Interviewer: What surface does this minibinder cover on its target, a DUF4145 domain-containing protein from Lactobacillus?

Target: MAELNFNYLKNNSIFASEYKPANKLLKLYNLEYYREVMINARLLAENIVKKIFDLENLNKYYPLTNGEERRTLRSNTKYLQTELDYPLSIINLLNEVRRFGNDAVHDQNYKFSKGQAWRAICDINDIFVFILNTYTDKKLYYMRPDIAMDAASNKRYNKRNIINSPKKLAIKKHHSEVSQARELVKNKKKHHFSSRLKKFLRKK

Starting binder: MEGLSEEDMEELFRMFFSFMKDLARDLLAAGFSDDVILSVVRQELREYMREHGLDEGERGERLFFRVRYNIRNFLRENQ

The two are predicted to dock like this:
């Protein structure tokens, strides 16, 4: 029986400090403390996302404004989806862990099953795997094949209905600058690169 | 993408990274910020990958994020 373990996090350049919290999930699961698995999985997901923000230097590009809105797992996950184009499959794992943890804190009468707790642990594993496979040279395997084979997420876009907010002017300025920059590079070597790419793909 | 070897995927990474670096250099020279450049790279990369059938599945996602991440590192090192 191949068991899930988090040994790939030990001494990992990004996630060494998450090794102990991740193993805690497995210990709680084996003790049948399924509610506690959910609470701790959410806390771990918050730390994982904070480290993604460090990797991407997003605190510089997504600073807290007027100090009143905190970076939360919810708002950071939304940023990963809308601004970094994280696959919907990964966004769904983050949201599921968040909702499980919220339910664990707020619904004292709900009984979490062994299967739900295991699902949360697999979600955490696959979030780690995505990040390490994306940002490092590691080739880790997902627990869930459908996460590995998510072909639909990039074609099913959430329409970004930006609620009118204090950020509206900054968003318009950013969009205008992006449009200007895209126009500047519009014709740069596109046909040469496309030709090279087509030639490479045809030989396969 | 199912017919591509791992070596083929490395070559695709090198081709896309080189091209996106050229775009980023032009935008740096034009005075655009890293944030704007990364948005342009994201959009252009998605478009090129879609146009050539490279934008689906785990391999497509890995290619996209690997190129974009390396462009971010390139920009950070050129600050």
């Amino acid at each position: 029986m191949a068991e899930l373990n988090f040994n790939y996090l030990k001494n990992n350049s990004i996630f060494a400090s998450e090794y102990k919290p991740a193993n805690k999930l497995l210990k709680l699961y084996n003790l049948e403390y399924y509610r506690e698995v959910m609470i701790n999985a959410r806390l771990l997901a918050e730390n994982i996302v904070k480290k993604i923000f460090d990797l991407e230097n997003l605190n510089k590009y997504y600073p807290l404004t007027n100090g009143e809105e905190r970076r939360t797992l919810r708002s950071n996950t939304k940023y990963l989806q809308t601004e970094l184009d994280y696959p919907l499959s990964i966004i769904n794992l983050l949201n599921e862990v968040r909702r499980f943890g919220n339910d664990a804190v707020h619904d004292q009468n709900y009984k979490f099953s062994k299967g739900q707790a295991w699902r949360a642990i697999c979600d955490i594993n696959d979030i780690f795997v995505f990040i390490l496979n994306t940002y490092t040279d590691k080739k880790l395997y997902y627990m869930r094949p459908d996460i590995a084979m998510d072909a639909a997420s990039n074609k099913r876009y959430n329409k970004r209905n930006i609620i009118n907010s204090p950020k509206k002017l900054a968003i318009k300025k950013h969009h205008s600058e992006v449009s200007q920059a895209r126009e500047l590079v519009k014709n740069k070597k596109k046909h040469h690169f496309s030709s090279r790419l087509k030639k490479f793909l045809r030989k396969k | 993408m199912e017919g591509l070897s791992e070596e083929d995927m490395e070559e695709l990474f090198r081709m896309f990274f080189s091209f996106m670096k050229d775009l980023a250099r032009d935008l740096l020279a034009a005075g655009f910020s890293d944030d704007v450049i990364l948005s342009v790279v994201r959009q252009e990369l998605r478009e090129y990958m879609r146009e050539h059938g490279l934008d689906e599945g785990e391999r497509g996602e890995r290619l996209f994020f690997r190129v974009r991440y390396n462009i971010r590192n390139f920009l950070r090192e050129n600050q």

Designer: A long helical stretch mixing hydrophobic and charged side chains, plus a neighboring patch of helices and loops. All structures and outcomes here are computed, not measured. In each contact we describe, the binder residue comes first and its target partners follow.

Interviewer: Asp35 rests on Tyr61, Arg42 bonds to Glu83 and Asp85, Leu54 meets Leu197 and Leu201, and Arg76 grazes Asn57. Does D35N+R42M+L54V+R76M bind more tightly?

Designer: No, it is predicted to bind less tightly, with no reliable placement. Losing Arg42's salt bridge may contribute.

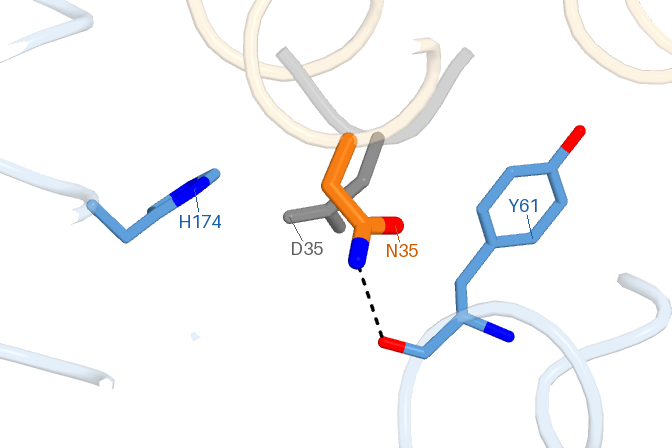
D35N beside target Tyr61 and His174, with the old side chain gray, the new orange and target residues blue. Dashes in these pictures mark polar contacts in a single prediction; the text follows the consensus of the predictions, so the two can differ.

Interviewer: In binder helix 3, Phe65 nestles against Tyr86, Phe130 and Thr134. Before I order F65Y+R76E, does it hurt binding?

Designer: No, it's predicted to be essentially neutral, so the baseline stays. Tyr65 keeps only Phe130, and Glu76 has no steady partner.

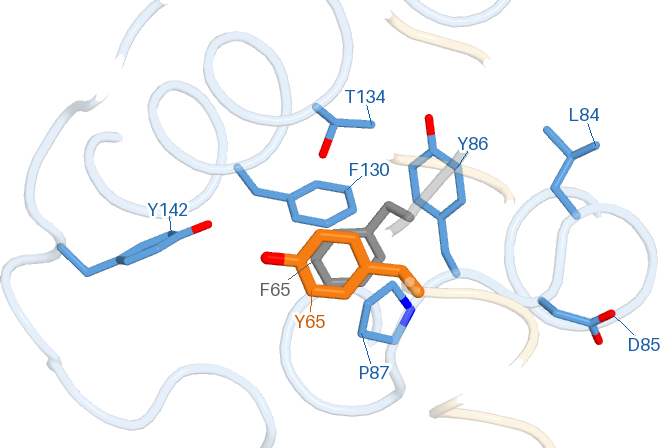
F65Y among target Tyr86, Phe130 and Thr134.

Interviewer: Leu12 touches Phe200, Val36 meets Glu177 and Val178, Glu47 pairs with Arg182, and Glu61 touches Pro87. True or false: L12Y+V36I+E47F+E61R costs binding.

Designer: True, predicted binding weakens, and the pose becomes uncertain. One possible cause is that Phe47 cannot form a salt bridge.

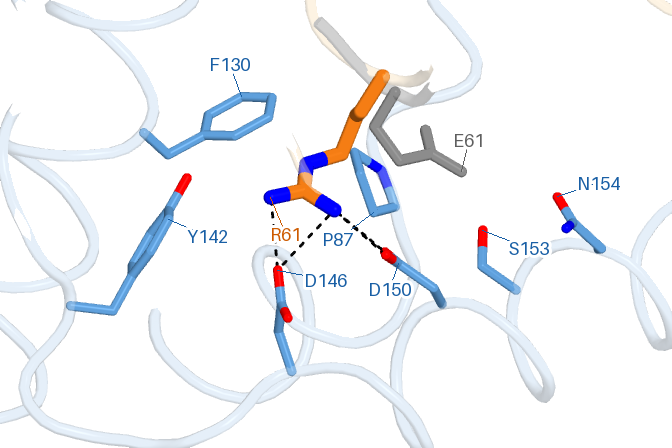
E61R near target Pro87 and Phe130.

Interviewer: Leu27 covers Ala181 and Val185, while Glu44 pairs with Arg182. After L27K+V36I+E44D, how well does it bind?

Designer: Less well is the prediction, without a dependable pose. Lysine may put charge on a hydrophobic patch, and the shorter aspartate may fall short of its partner.

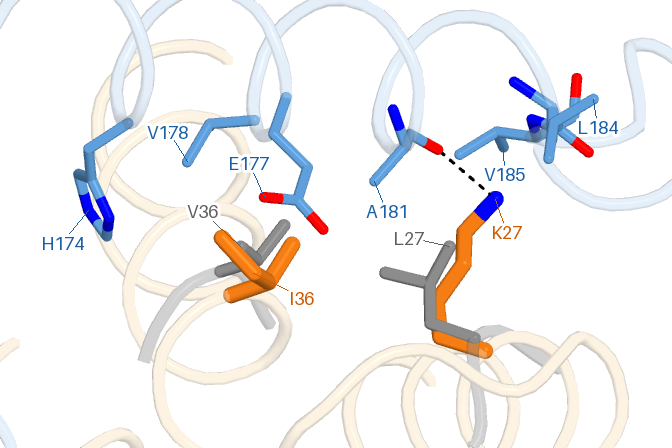
V36I and L27K along target Val178, Ala181 and Val185.

Interviewer: Asp8 pairs with Lys204, Phe16 covers Phe193 and Leu197, binder Glu56 grazes Lys155, and Arg62 skims Asn133. What does D8Q+F16Y+E56H+R62K do to affinity?

Designer: It leaves computed affinity about the same and isn't kept. Gln8 loses the salt bridge, Tyr16 retains both partners, His56 grazes Ala152, and Lys62 hydrogen-bonds to the backbone of Asn133 and Thr136. Gains and losses may cancel.

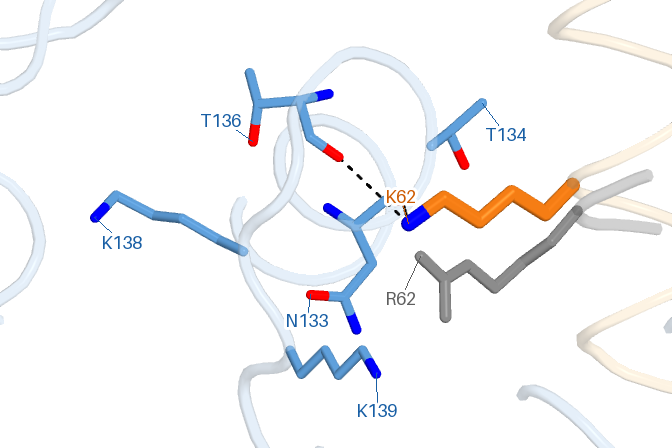
R62K beside target Asn133 and Thr136.

Interviewer: Back to Asp35 on Tyr61, and Phe65 in its aromatic patch. Is binding impaired by D35F+F65L?

Designer: No, modelled binding is preserved, and the baseline stands. Phe35 adds His174, while Leu65 keeps Tyr86 and Phe130, suggesting that position 65 can manage without a ring.

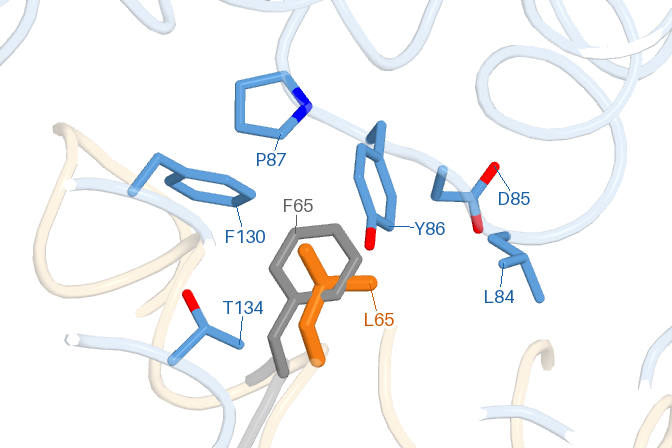
F65L against target Tyr86 and Phe130.

Interviewer: L12R+V36R+E61D+R76N revisits the contacts with target Phe200, Val178, Pro87 and Asn57. Does it bind more tightly?

Designer: No, predicted binding is far weaker, and no clear pose emerges. I suspect the two arginines, which replace hydrophobic contacts with bulky charges.

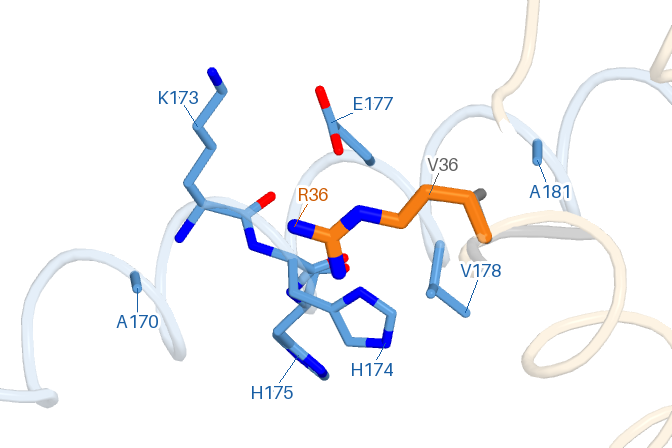
V36R laid onto the earlier design's pose, near target Glu177 and Val178.

Interviewer: Leu23 touches Val185 and Lys188, while Arg72 meets Tyr61 and salt-bridges to target Glu56. Would L23F+D35R+R62K+R72M hurt binding?

Designer: No, it's predicted to help, and becomes the baseline. Phe23 rests on Val185, Arg35 meets Tyr61 and His174, and Lys62 makes its backbone bonds again. Met72 lies against target Glu56, so that salt bridge seems dispensable. No single substitution can take the credit.

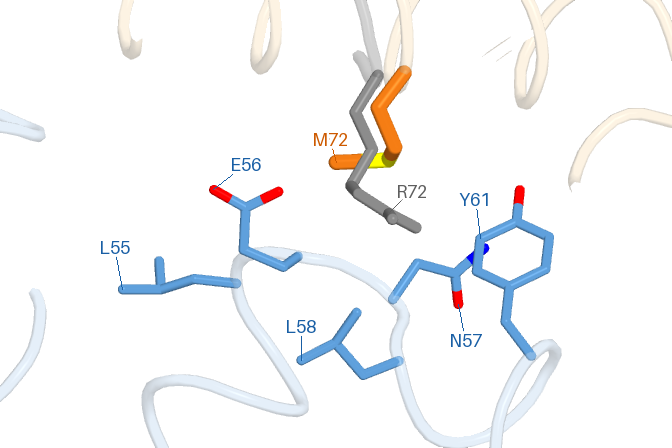
R72M beside target Glu56 and Tyr61.

Interviewer: Glu6 pairs with Lys139, and Val40 sits among Val178, Ala181 and Arg182. True or false: E6Q+F16M+V40A+F65M costs binding.

Designer: False; predicted binding is retained, and the baseline stays. Gln6 and Ala40 hardly reach their partners, Met16 keeps Phe193, and Met65 keeps Tyr86 and Thr134. New contacts elsewhere, including Tyr48's hydrogen bond to Ser194, may compensate.

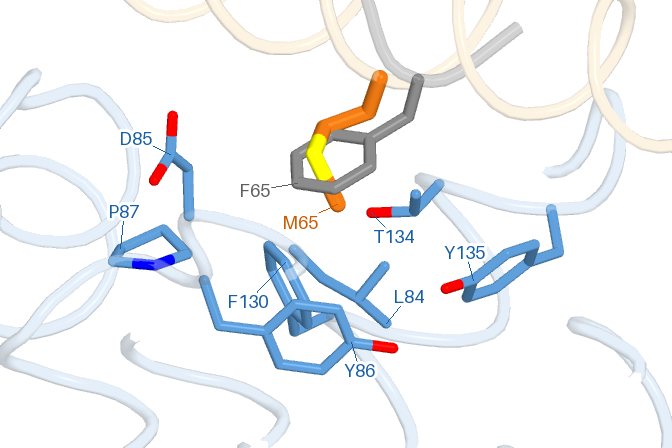
F65M near target Tyr86 and Thr134.

Interviewer: Leu27 and the loop residue Phe32 share Ala181, and Leu38 touches Tyr61. How well does L27F+F32K+L38F bind?

Designer: Less well than the baseline, by prediction. Phe27 holds its contacts and Phe38 shifts to Leu84, but Lys32 only brushes Leu184. Losing the ring over target Gln180 and Ala181 is a plausible cause.

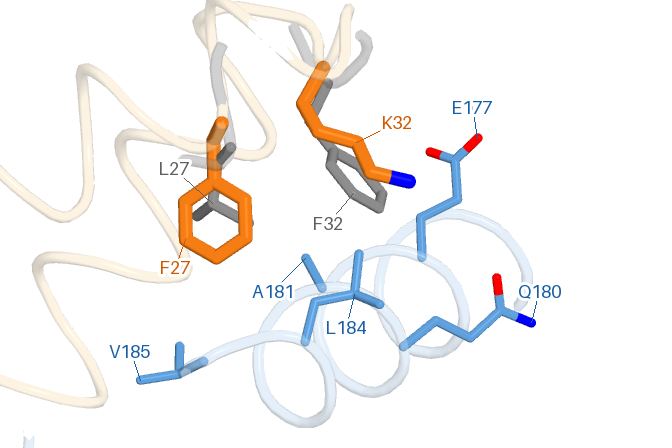
L27F and F32K near target Gln180, Ala181 and Leu184.

Interviewer: In helix 1, Phe19 touches Lys189 and Phe193, while Glu61 now lacks a steady partner. What does F19L+E61N do to affinity?

Designer: It raises predicted affinity, and both carry forward. Leu19 stays on Phe193, and Asn61 lightly touches Pro87, Phe130, Ala151 and Asn154. These contacts don't explain the gain.

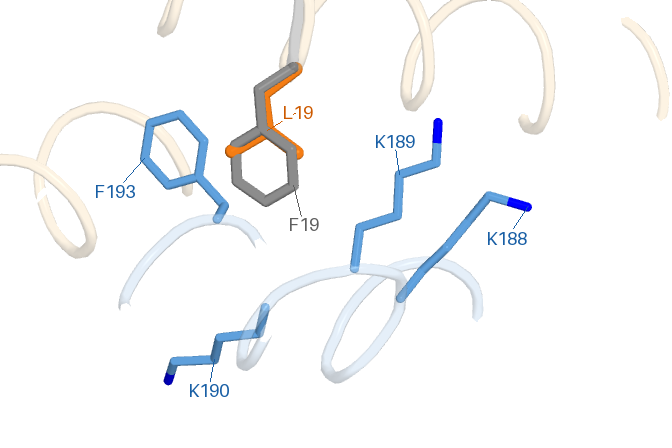
F19L beside target Lys189 and Phe193.

Interviewer: Phe16 still covers Phe193 and Leu197, and Glu51 pairs with Lys190. Is binding impaired by F16D+E51D?

Designer: Yes, modelled binding is impaired. Asp16 scarcely reaches Phe193, and Asp51 loses the salt bridge. Since tyrosine and methionine at 16 appear in neutral trials, that position probably needs a large, uncharged side chain.

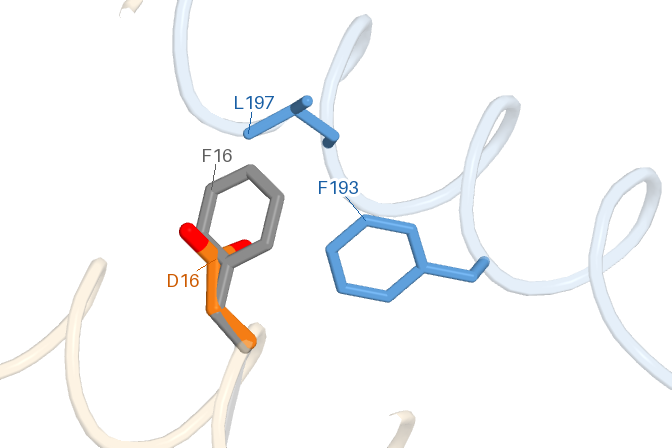
F16D facing target Phe193 and Leu197.

Interviewer: In helix 2, His52 meets Ser194, Leu197 and Lys198. In helix 3, Tyr69 touches Tyr135 and Arg76 touches Asn57. Does H52F+Y69R+R76E bind more tightly?

Designer: Yes, tighter binding is predicted, making this the baseline. Phe52 adds Leu201, Arg69 stays on Tyr135, and Glu76 hydrogen-bonds to Asn57. Phenylalanine may suit the target's leucines better than polar histidine does, though its effect isn't isolated.

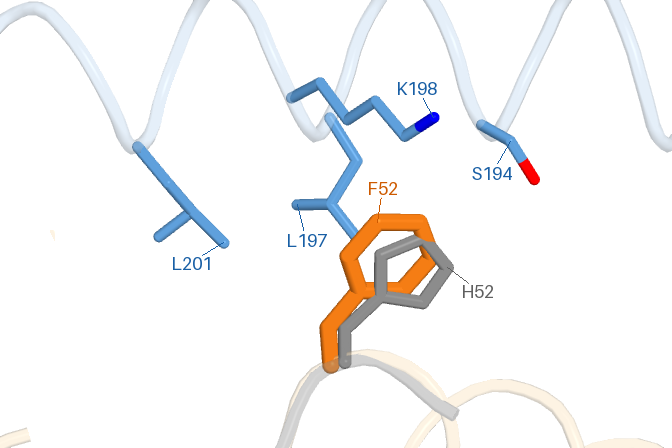
H52F among target Ser194, Leu197, Lys198 and Leu201.

Interviewer: Met15 spans Phe193, Arg196 and Leu197, and Val36 meets Glu177 and Val178. Before I order M15Q+V36L, does it hurt binding?

Designer: Yes, predicted binding suffers badly. Leu36 keeps its partners, but Gln15 only skims its own, suggesting that a polar amide suits this hydrophobic patch poorly. Still, the earlier variants changing Val36 all fare worse too, so either substitution could matter.

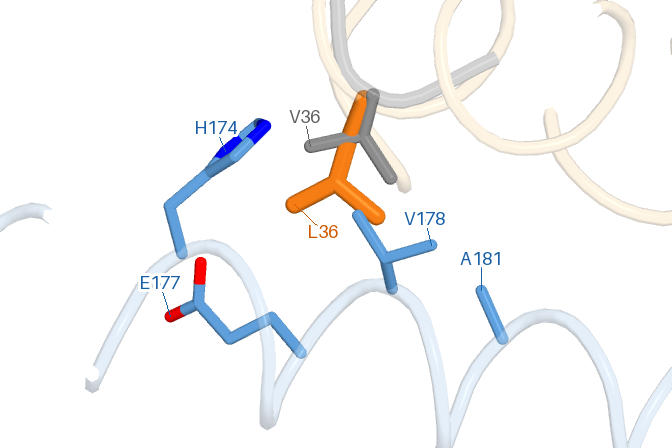
V36L beside target Glu177 and Val178.

Interviewer: Lys62 bonds to the target backbone, and Arg69 lies on Tyr135. True or false: K62R+R69Y, which restores the starting residues there, costs binding.

Designer: True, some predicted binding is lost, so the baseline stays. Both keep those contacts, but Arg62 comes close to the likewise positive Lys139. Repulsion may contribute, as may losing Arg69.

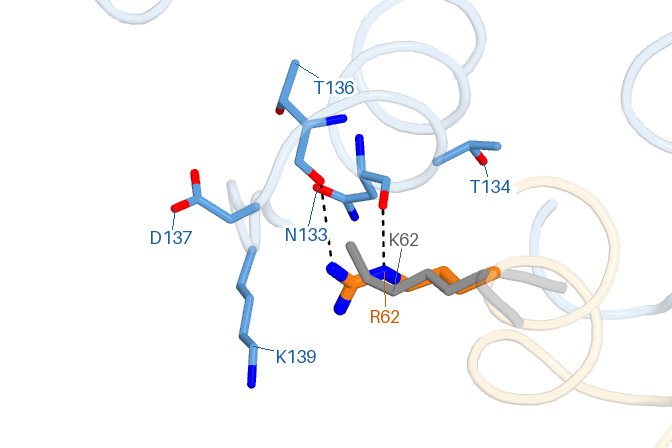
K62R near target Asn133, Thr136 and Lys139.

Interviewer: Tyr48 meets Lys190 and Phe193, binder Glu56 grazes Ala152, Phe65 touches Leu84, Tyr86 and Thr134, and Leu75 has no steady partner. After Y48I+E56Q+F65Y+L75I, how well does it bind?

Designer: Better than before, by prediction, and it is kept. Ile48 retains both partners, Gln56 skims target Ala152, Ser153 and Asn154, and Ile75 makes no steady contact. Tyr65 hydrogen-bonds to the backbone of Leu84 and Asp85. Those bonds may help, but F65Y lacks them in the earlier neutral trial, so context seems to matter.

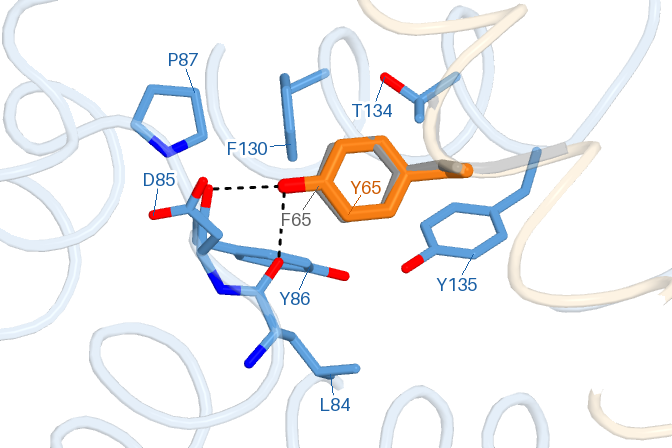
F65Y beside target Leu84, Asp85 and Tyr86.

Interviewer: Which design is best overall?

Designer: This one, predicted to bind far better than the start: MEGLSEEDMEELFRMFFSLMKDFARDLLAAGFSDRVILSVVRQELREIMREFGLDQGERGNKLFYRVRRNIMNFIEENQ

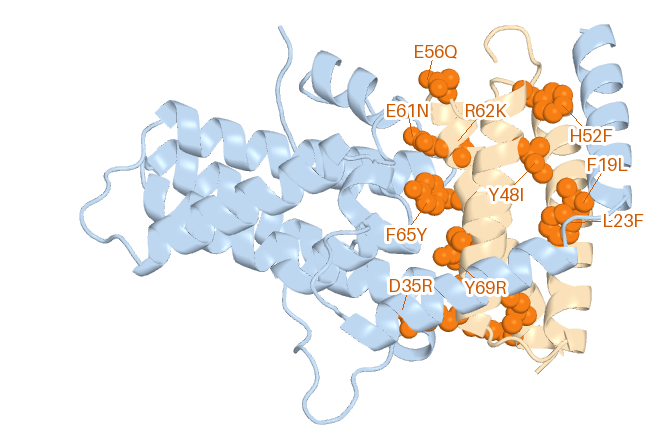
The final complex, with the target pale blue, the binder pale orange and changed side chains as orange spheres.

Interviewer: What does this target want from a binder?

Designer: The predictions favor hydrophobic side chains at binder positions 12, 15, 16, 19, 48, 52 and 54, along target Phe193, Leu197, Phe200 and Leu201. They favor more at 23, 27, 32 and 36, over target Val178, Ala181 and Val185.

Around these, they favor acids at 44 and 47 facing Arg182 and Lys190, arginines at 42 and 46 near Asp85, and Lys62 and Tyr65 bonding to the target backbone. They argue against charged or strongly polar residues at those hydrophobic positions, and against enlarging Val36, though each warning rests on substitutions made in combination.